Substitutions in an antibody Fv against a Bradyrhizobium DUF6680 protein

The target was a DUF6680 family protein from Bradyrhizobium, possibly a single domain of it.

Target sequence: MEGFREKNARRLTIFRTLMATRATNQSPAHVEALNAAPIDFYKDKQVMDAWEEYFMHLTSEPGNNPTWGPRRVDLFVKLLALIGAKVGYDFNVAQMNRIYFPNGRSRHR

Starting Fv: VH: EVQLVESGGGLIQPGGSLRLSCAASGLTVSKYWMSWVRQAPGKGLEWVSVIDNDGDTEYADSVKGRFTISRDNSKNTLYLQMNSLRAEDTAVYYCAREGFGFSSWGQGTLVTVSS VL: DIQMTQSPSSLSASVGDRVTITCQASQDISDYLNWYQQKPGKAPKLLIYDASNLHTGVPSRFSGSGSGTDFTFTISSLQPEDIATYYCQQNLDGVTTFGQGTRLEIK

Computed backbone of the complex, before any changes:
């Protein structure tokens, strides 16, 4: 049986890596943490739904779509908040957006 | 405003039992990892136990098998059941909310284990 | 378990001095180390999380650095209200340990 330490160490690693690489979504570390998330969260429907939505968006073509970037951020912030809640972090969407856009650079544009 | 208020401390003889409570307001206890941290008089901080969002728990080796962390979500309250108390369990007991570090603490409740 | 060793155990410094406290982990904890301030008779107060991030409302004279096993906490210009005991805490996996503490006094 998996204990508290083993379960939460993997989940914490995923959350912390996604936070650290939030601006570098193509980095190997970001992709590795994203691919690991289903292993540790597969029974959590909210996390998995947000994960699939973000992953599918990442694999889509940006083209000339001006909303591709802002939507990526929206989907990532939703996923990060849901994973964070499972490891004891409480972010609402507004707080996560401030972390992602610390200098007022806005997804509103 | 987040407030954590510990209660239930007191004087108890070795081998006795005591239950500590931590009543929370301004936060929902079940949404956070919640911990007990203790401090013997004149000594440093010692982590005691944690309960996570799923209700899974872990304990410091010094208390494992004797202490039980739990929560009552309807009362928004964290508990520490302490059994088989020893003199070395004498300390101020704090409850704390995990977030980015222990960002919220109660003011503590004193447990004295003495003959 | 992961042991945390703080140095020094105590120190005295003058107002305006730069103060440095170190913390060493018995194994690699990446940057998952927090710093707390505790004044006599009070609960601890979080200053720095994850090695280098200032908690909300903490004055900018406080800073932290390091990763792996060696960590440093710095007060750039000591103020009278900084008299306290300081603790590091590792939180690699939710089973956490504190350093033994560093008592800071003003000369």
């Amino acid at each position: 049986m998996e204990g508290f330490r083993e379960k939460n160490a993997r989940r914490l690693t995923i959350f912390r890596t996604l936070m650290a690489t939030r601006a570098t979504n193509q980095s190997p570390a970001h992709v590795e943490a994203l691919n690991a998330a289903p292993i540790d969260f597969y029974k959590d429907k909210q996390v998995m739904d947000a994960w699939e939505e973000y992953f599918m968006h990442l694999t889509s073509e940006p083209g000339n779509n001006p909303t591709w970037g802002p939507r990526r951020v929206d989907l990532f912030v939703k996923l990060l908040a849901l994973i964070g809640a499972k490891v004891g972090y409480d972010f609402n969407v507004a707080q996560m957006n401030r972390i992602y856009f610390p200098n007022g650079r806005s997804r509103h544009r | 405003e987040v407030q954590l208020v510990e209660s239930g401390g007191g004087l108890i003889q070795p081998g006795g039992s005591l239950r500590l409570s931590c009543a929370a307001s301004g936060l929902t206890v079940s949404k956070y990892w919640m911990s007990w941290v203790r401090q013997a008089p004149g000594k440093g901080l010692e982590w005691v136990s944690v309960i996570d969002n799923d209700g899974d728990t872990e304990y410091a080796d010094s208390v494992k098998g004797r202490f039980t962390i739990s929560r009552d979500n309807s009362k928004n309250t964290l508990y520490l059941q302490m059994n088989s108390l020893r003199a070395e369990d004498t300390a101020v007991y704090y409850c704390a909310r995990e977030g980015f570090g222990f960002s919220s603490w109660g003011q503590g409740t004193l447990v004295t284990v003495s003959s | 378990d992961i042991q945390m060793t703080q140095s020094p155990s105590s120190l005295s410094a003058s107002v305006g001095d730069r103060v440095t406290i170190t913390c060493q982990a018995s194994q690699d904890i990446s940057d998952y180390l927090n710093w707390y301030q505790q004044k006599p008779g009070k609960a601890p107060k979080l200053l720095i999380y994850d090695a280098s991030n200032l908690h909300t409302g903490v004055p900018s004279r406080f800073s932290g650095s390091g990763s792996g096993t060696d960590f440093t906490f710095t007060i750039s210009s000591l103020q009278p209200e900084d008299i306290a005991t300081y603790y590091c805490q590792q939180n690699l996996d939710g089973v956490t340990t504190f350093g033994q503490g560093t008592r800071l006094e003003i000369k």

The site comprised a basic helical stretch from Phe4 to Arg16, a helix end from Ala85 to Val87, and the following loop from Gly88 to Phe91. Numbering is sequential along each chain; binder residues are marked heavy or light, and all others are the target's. All structures were computed, and each change in binding reflects a model's assessment of the interface rather than a measurement.

Initially, CDR-H2 carboxylates faced Lys7 and Arg11, both chains surrounded Phe4, CDR-H3 lay against the loop, and the light chain held Arg5 and Arg16. This was the first working design.

With heavy p.Trp33Tyr, heavy p.Asn53Tyr and light p.Val95Ile, the binder was expected to bind far less tightly. Heavy Trp33 had rested against Phe4, Asn8, Val87 and Gly88, heavy Asn53 had hydrogen-bonded to the Ala85 backbone, and light Val95 had touched Phe4 and Arg5. The variant could not be placed reliably. Losing the broad indole or crowding the other positions might have been responsible.

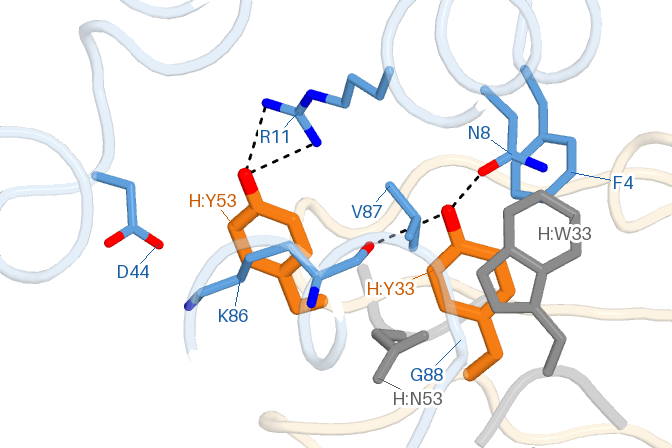
Heavy p.Trp33Tyr and p.Asn53Tyr near Phe4, Asn8 and Lys86 to Gly88, with old side chains gray, new ones orange and target residues blue. Here and below, any dashes link polar atoms that lie close in one sampled model; the text follows the consensus of the predictions, so the two can differ.

Heavy p.Asp52Glu was predicted to impair binding severely. The aspartate had packed against Phe4, formed a salt bridge with Lys7 and hydrogen-bonded to Asn8; glutamate yielded no dependable complex. Since the charge was unchanged, the extra methylene presumably pushed the carboxylate out of register with its partners.

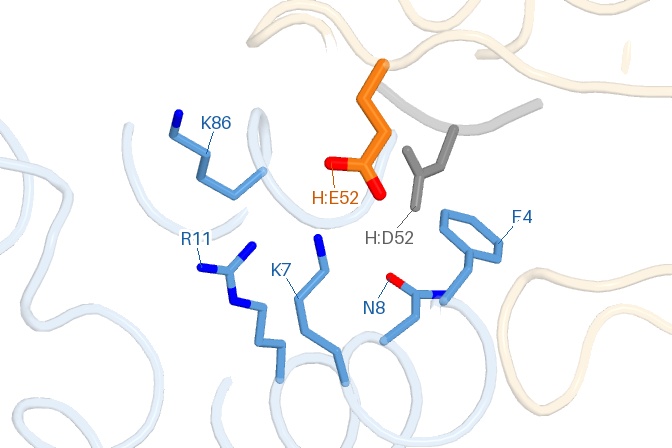
Heavy p.Asp52Glu with Phe4, Lys7 and Asn8.

The form carrying heavy p.Asp56Phe, light p.Tyr32Phe and light p.Gly94Leu was predicted to grip the target far less tightly. These removed a salt bridge to Lys7, took the hydroxyl from a ring lying on Arg16, and added bulk where glycine had grazed Phe4 and Leu12. The binding mode became uncertain, and the effects could not be separated.

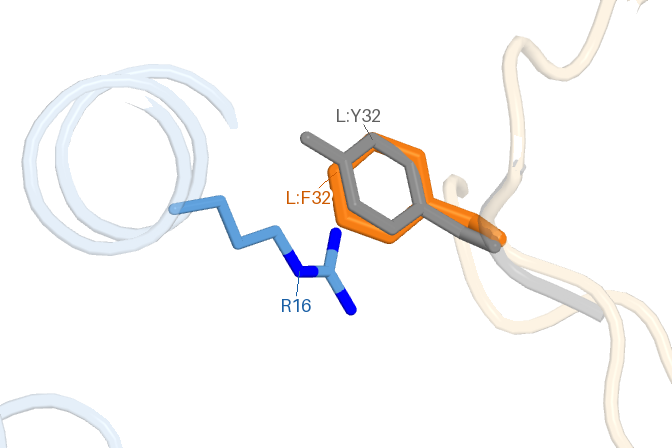
Light p.Tyr32Phe beside Arg16, overlaid on the earlier design's pose.

With heavy p.Asn53Ser, the binder was expected to bind more tightly, and this became the working design. Asparagine had bonded to the Ala85 backbone and packed against Lys86, whereas serine only brushed them. Light Asp93 also lost its packing on Arg5. The contacts did not explain the gain, though a smaller residue may have fitted the helix end more easily.

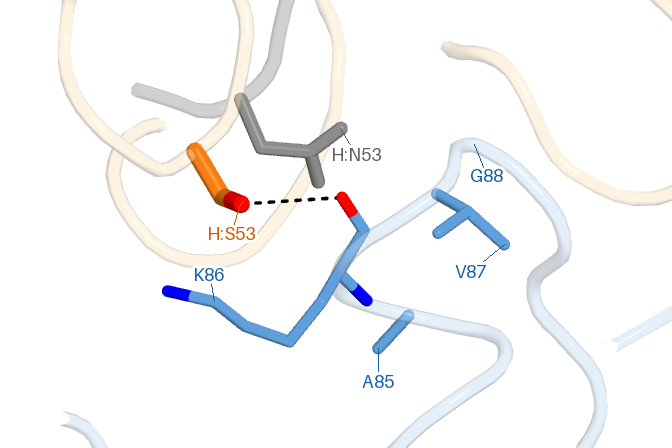
Heavy p.Asn53Ser beside Ala85 and Lys86.

Heavy p.Asp54Tyr, p.Gly99Ser and p.Phe100Leu together greatly weakened the modelled binding, and left no credible pose. Heavy Asp54 had paired with Lys7, Arg11 and Lys86, while heavy Gly99 had skimmed the loop and heavy Phe100 had covered Tyr89 to Phe91. Removing a carboxylate from that basic cluster was a plausible, but not isolated, cause.

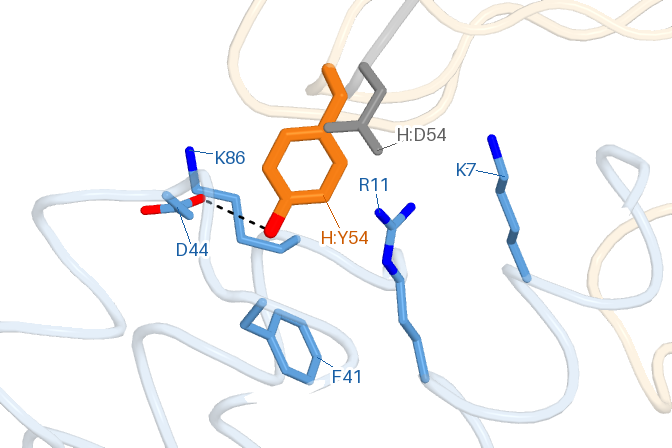
Heavy p.Asp54Tyr among Lys7, Arg11 and Lys86.

The form with heavy p.Gly99Asp, heavy p.Phe100Gln, light p.Asp31Tyr and light p.Tyr32Trp was predicted to grip far more tightly, and became the working design. Heavy Asp99 hydrogen-bonded to the Asp90 backbone, despite the nearby like charge. Heavy Gln100 still packed on Tyr89 and Phe91 and added a main-chain hydrogen bond with Gly88. Light Trp32 lay on Arg16 as tyrosine had, offering the cation a larger aromatic face; light position 31 made no lasting contact before or after.

Elsewhere, light Asp50 gained a hydrogen bond to Tyr89 and light Asp93 packed on Arg5 and Ala9, while heavy Trp33 left Gly88 and heavy Arg97 lost a salt bridge to Asp90. Better hydrogen bonding along the loop may have driven the gain, but no single substitution could be credited.

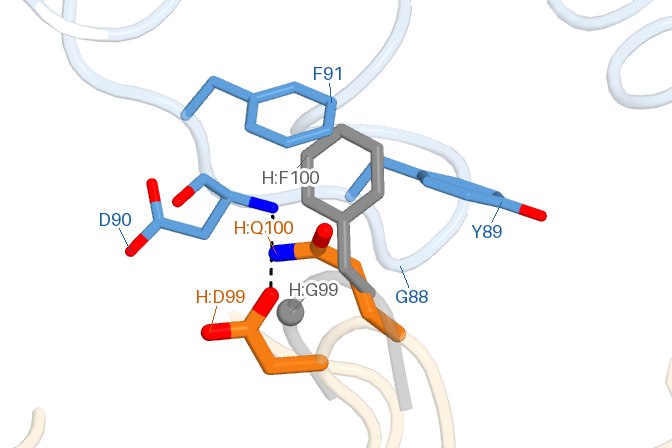
Heavy p.Phe100Gln and p.Gly99Asp along Gly88 to Phe91.

With heavy p.Glu98Val, the binder was expected to bind about as tightly. Both residues only grazed Gly88, so the charge seemed dispensable. Heavy Ser53 gained a hydrogen bond to the Lys86 backbone and light Tyr49 met Phe91, without evident benefit. The substitution was not kept.

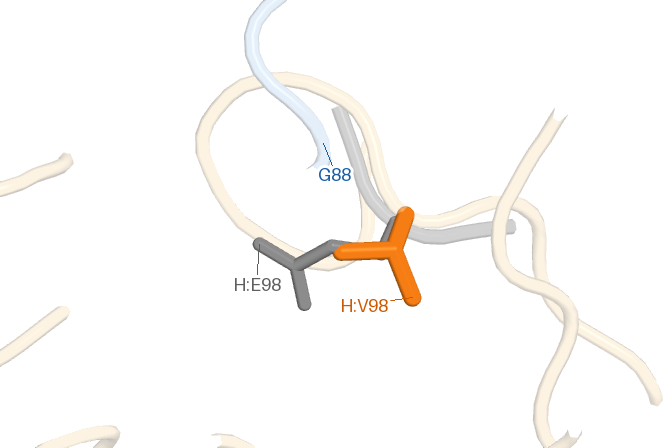
Heavy p.Glu98Val near Gly88.

Heavy p.Tyr32Trp, p.Asp52Pro, p.Ser53Ala and p.Asp54Leu were predicted to damage binding badly. Heavy Tyr32 had hydrogen-bonded to Asp90, heavy Ser53 had brushed Lys86, and the aspartates had engaged Lys7, Asn8, Arg11 and Lys86. No trustworthy complex emerged, consistent with the basic patch needing acidic partners, although proline could also have distorted CDR-H2.

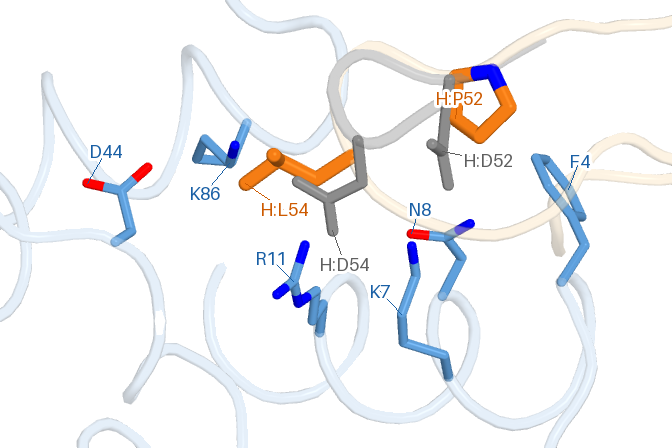
Heavy p.Asp54Leu and p.Asp52Pro near Lys7, Asn8, Arg11 and Lys86, overlaid on the earlier design's pose.

The heavy p.Glu58Leu form was predicted to grip far less tightly. Glutamate had packed on Phe4; leucine also reached Met1 and Arg5, and heavy Arg97 regained Asp90. However, light Val95 lost Phe4, and light Asp93 no longer packed on Arg5 and Ala9. A hydrophobic replacement may have disturbed the seating of CDR-L3 while removing a charge suited to this basic helix.

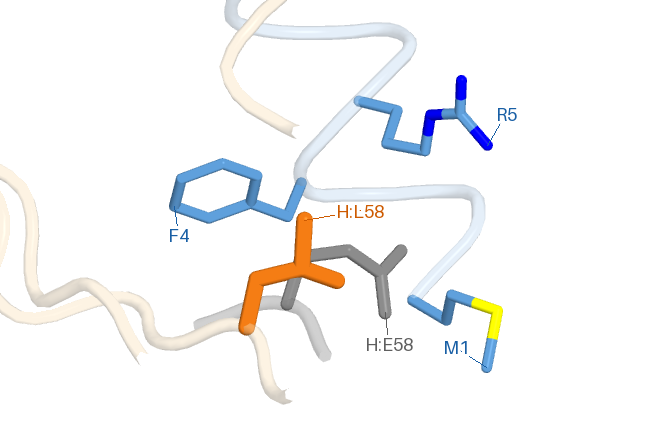
Heavy p.Glu58Leu with Met1, Phe4 and Arg5.

With heavy p.Glu98Gln and light p.Trp32Glu, p.Asn91Glu and p.Val95Asp, much weaker binding was expected, and the pose was unresolved. Heavy Glu98 had been peripheral, but light Trp32 and the light Asn91 backbone had held Arg16, and light Val95 had packed on Phe4 and Arg5. Added negative charge apparently could not replace close packing, even beside arginines.

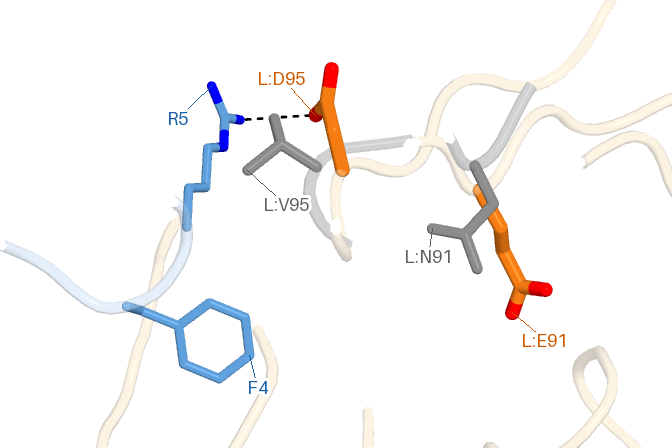
Light p.Val95Asp and p.Asn91Glu, with Phe4 and Arg5.

Light p.Asp50Asn was predicted to reduce binding sharply. Aspartate had packed against Tyr89 and hydrogen-bonded to it, whereas asparagine merely brushed the target's Phe101. The two are similar in size, so the carboxylate's strength as a hydrogen-bond acceptor likely mattered.

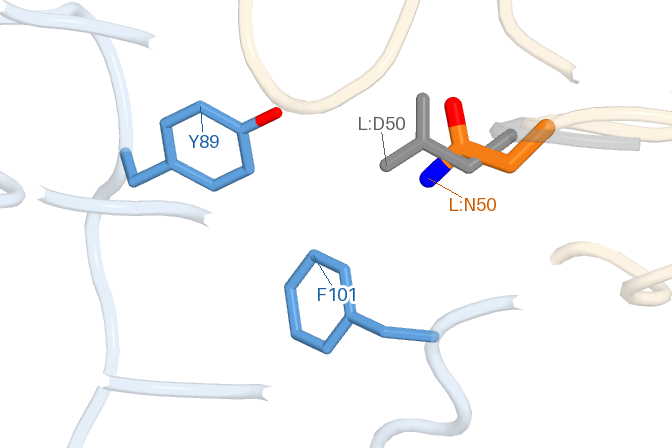
Light p.Asp50Asn with Tyr89 and Phe101.

The form with heavy p.Glu58Phe, heavy p.Asp99Arg and light p.Asn91Glu was predicted to grip far less tightly. Heavy Phe58 kept Phe4 and added Arg5, but light Glu91 lost the backbone bond to Arg16. Heavy Arg99 bonded to the Val87 backbone and lay on Gly88 rather than pairing with Asp90. Heavy Gln100 exchanged its Gly88 bond for one to the Asp90 backbone, and light Asp50 lost its Tyr89 bond. Removing the like-charge pair thus brought no net benefit in this combination, perhaps because the loop contacts shifted.

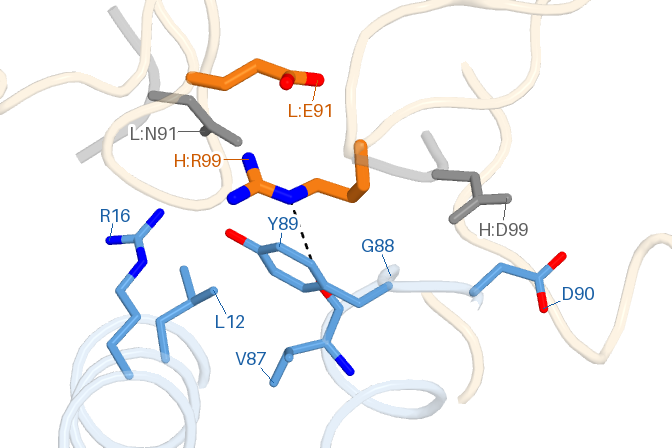
Heavy p.Asp99Arg and light p.Asn91Glu, with Arg16 and Val87 to Asp90.

With light p.Leu92Phe, the binder was expected to bind less tightly. Both residues hydrogen-bonded to Arg16 through their backbone, and the ring added no contact. The contacts left the decline unexplained.

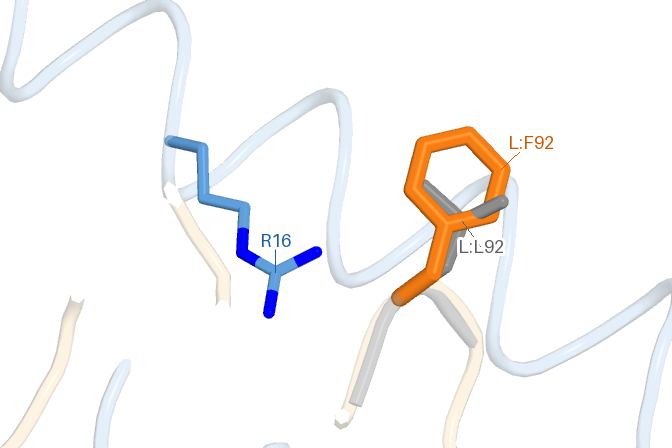
Light p.Leu92Phe beside Arg16.

Heavy p.Tyr32Arg, p.Glu98Val and p.Phe102Ile together were predicted to improve binding, and were carried forward. Heavy Arg32 replaced tyrosine's hydrogen bond and packing at Asp90 with a salt bridge. Heavy Val98 still only grazed Gly88, and heavy position 102 stayed clear of the target. Heavy Trp33 regained Gly88, and heavy Ser53 bonded to the Lys86 backbone. Since the valine alone had been neutral, the new charge pair was an attractive explanation, though an indirect effect of the isoleucine remained possible.

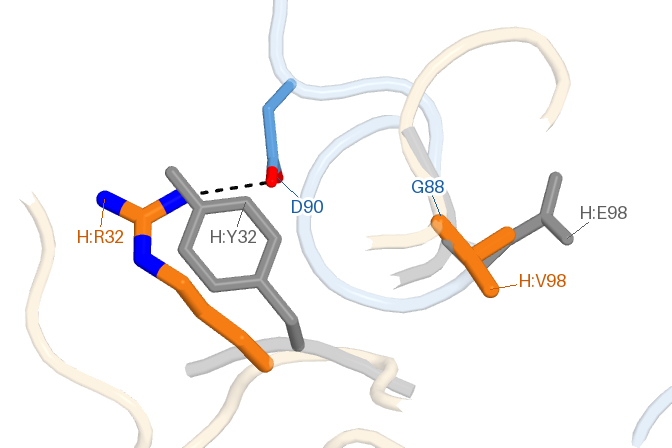
Heavy p.Tyr32Arg and p.Glu98Val near Asp90 and Gly88.

The form with heavy p.Ser53Glu, heavy p.Arg97Asn, light p.Asp93Glu and light p.Gly94Ala was predicted to grip far less tightly, with no well-defined pose. Heavy Ser53 had bonded to the Lys86 backbone, heavy Arg97 had paired with Asp90, light Asp93 had paired with Arg5, and light Gly94 had sat near Phe4 and Leu12. Either crowding or lost charge pairing could have contributed.

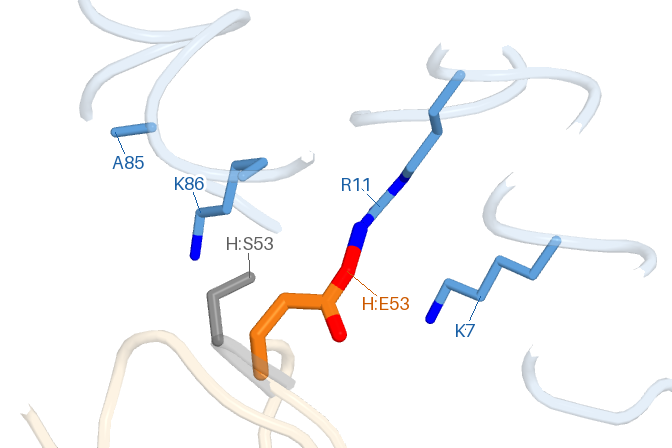
Heavy p.Ser53Glu near Lys7, Arg11, Ala85 and Lys86.

The best design overall carried heavy p.Tyr32Arg, p.Asn53Ser, p.Glu98Val, p.Gly99Asp, p.Phe100Gln and p.Phe102Ile, with light p.Asp31Tyr and p.Tyr32Trp. Its interface was modelled with confidence, and its predicted binding was far stronger than at the start.

Final Fv: VH: EVQLVESGGGLIQPGGSLRLSCAASGLTVSKRWMSWVRQAPGKGLEWVSVIDSDGDTEYADSVKGRFTISRDNSKNTLYLQMNSLRAEDTAVYYCARVDQGISSWGQGTLVTVSS VL: DIQMTQSPSSLSASVGDRVTITCQASQDISYWLNWYQQKPGKAPKLLIYDASNLHTGVPSRFSGSGSGTDFTFTISSLQPEDIATYYCQQNLDGVTTFGQGTRLEIK

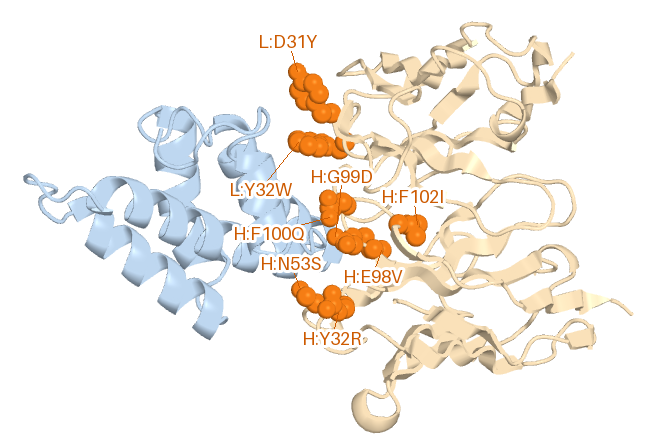
The final complex, with the target pale blue, the binder pale orange and side chains differing from the start as orange spheres.

The predictions favored aspartates at heavy 52, 54 and 56 facing Lys7, Arg11 and Lys86, with a small serine at heavy 53. Phe4 was best enclosed by heavy Trp33, Val50 and Glu58 and light Val95. Arg5 paired with light Asp93, while Arg16 took an aromatic face at light 32 and backbone bonds from light 91 and 92. Along the loop, the preferred arrangement had arginines at heavy 32 and 97 for Asp90, backbone-directed bonds from heavy Asp99 and Gln100, and light Asp50 for Tyr89.

The clearest changes to avoid, each tested alone, were lengthening heavy Asp52, neutralizing light Asp50, putting leucine at heavy 58 and, less severely, phenylalanine at light 92. Combined substitutions also argued, less directly, against stripping acids from CDR-H2 or trading the light chain's packing residues for carboxylates.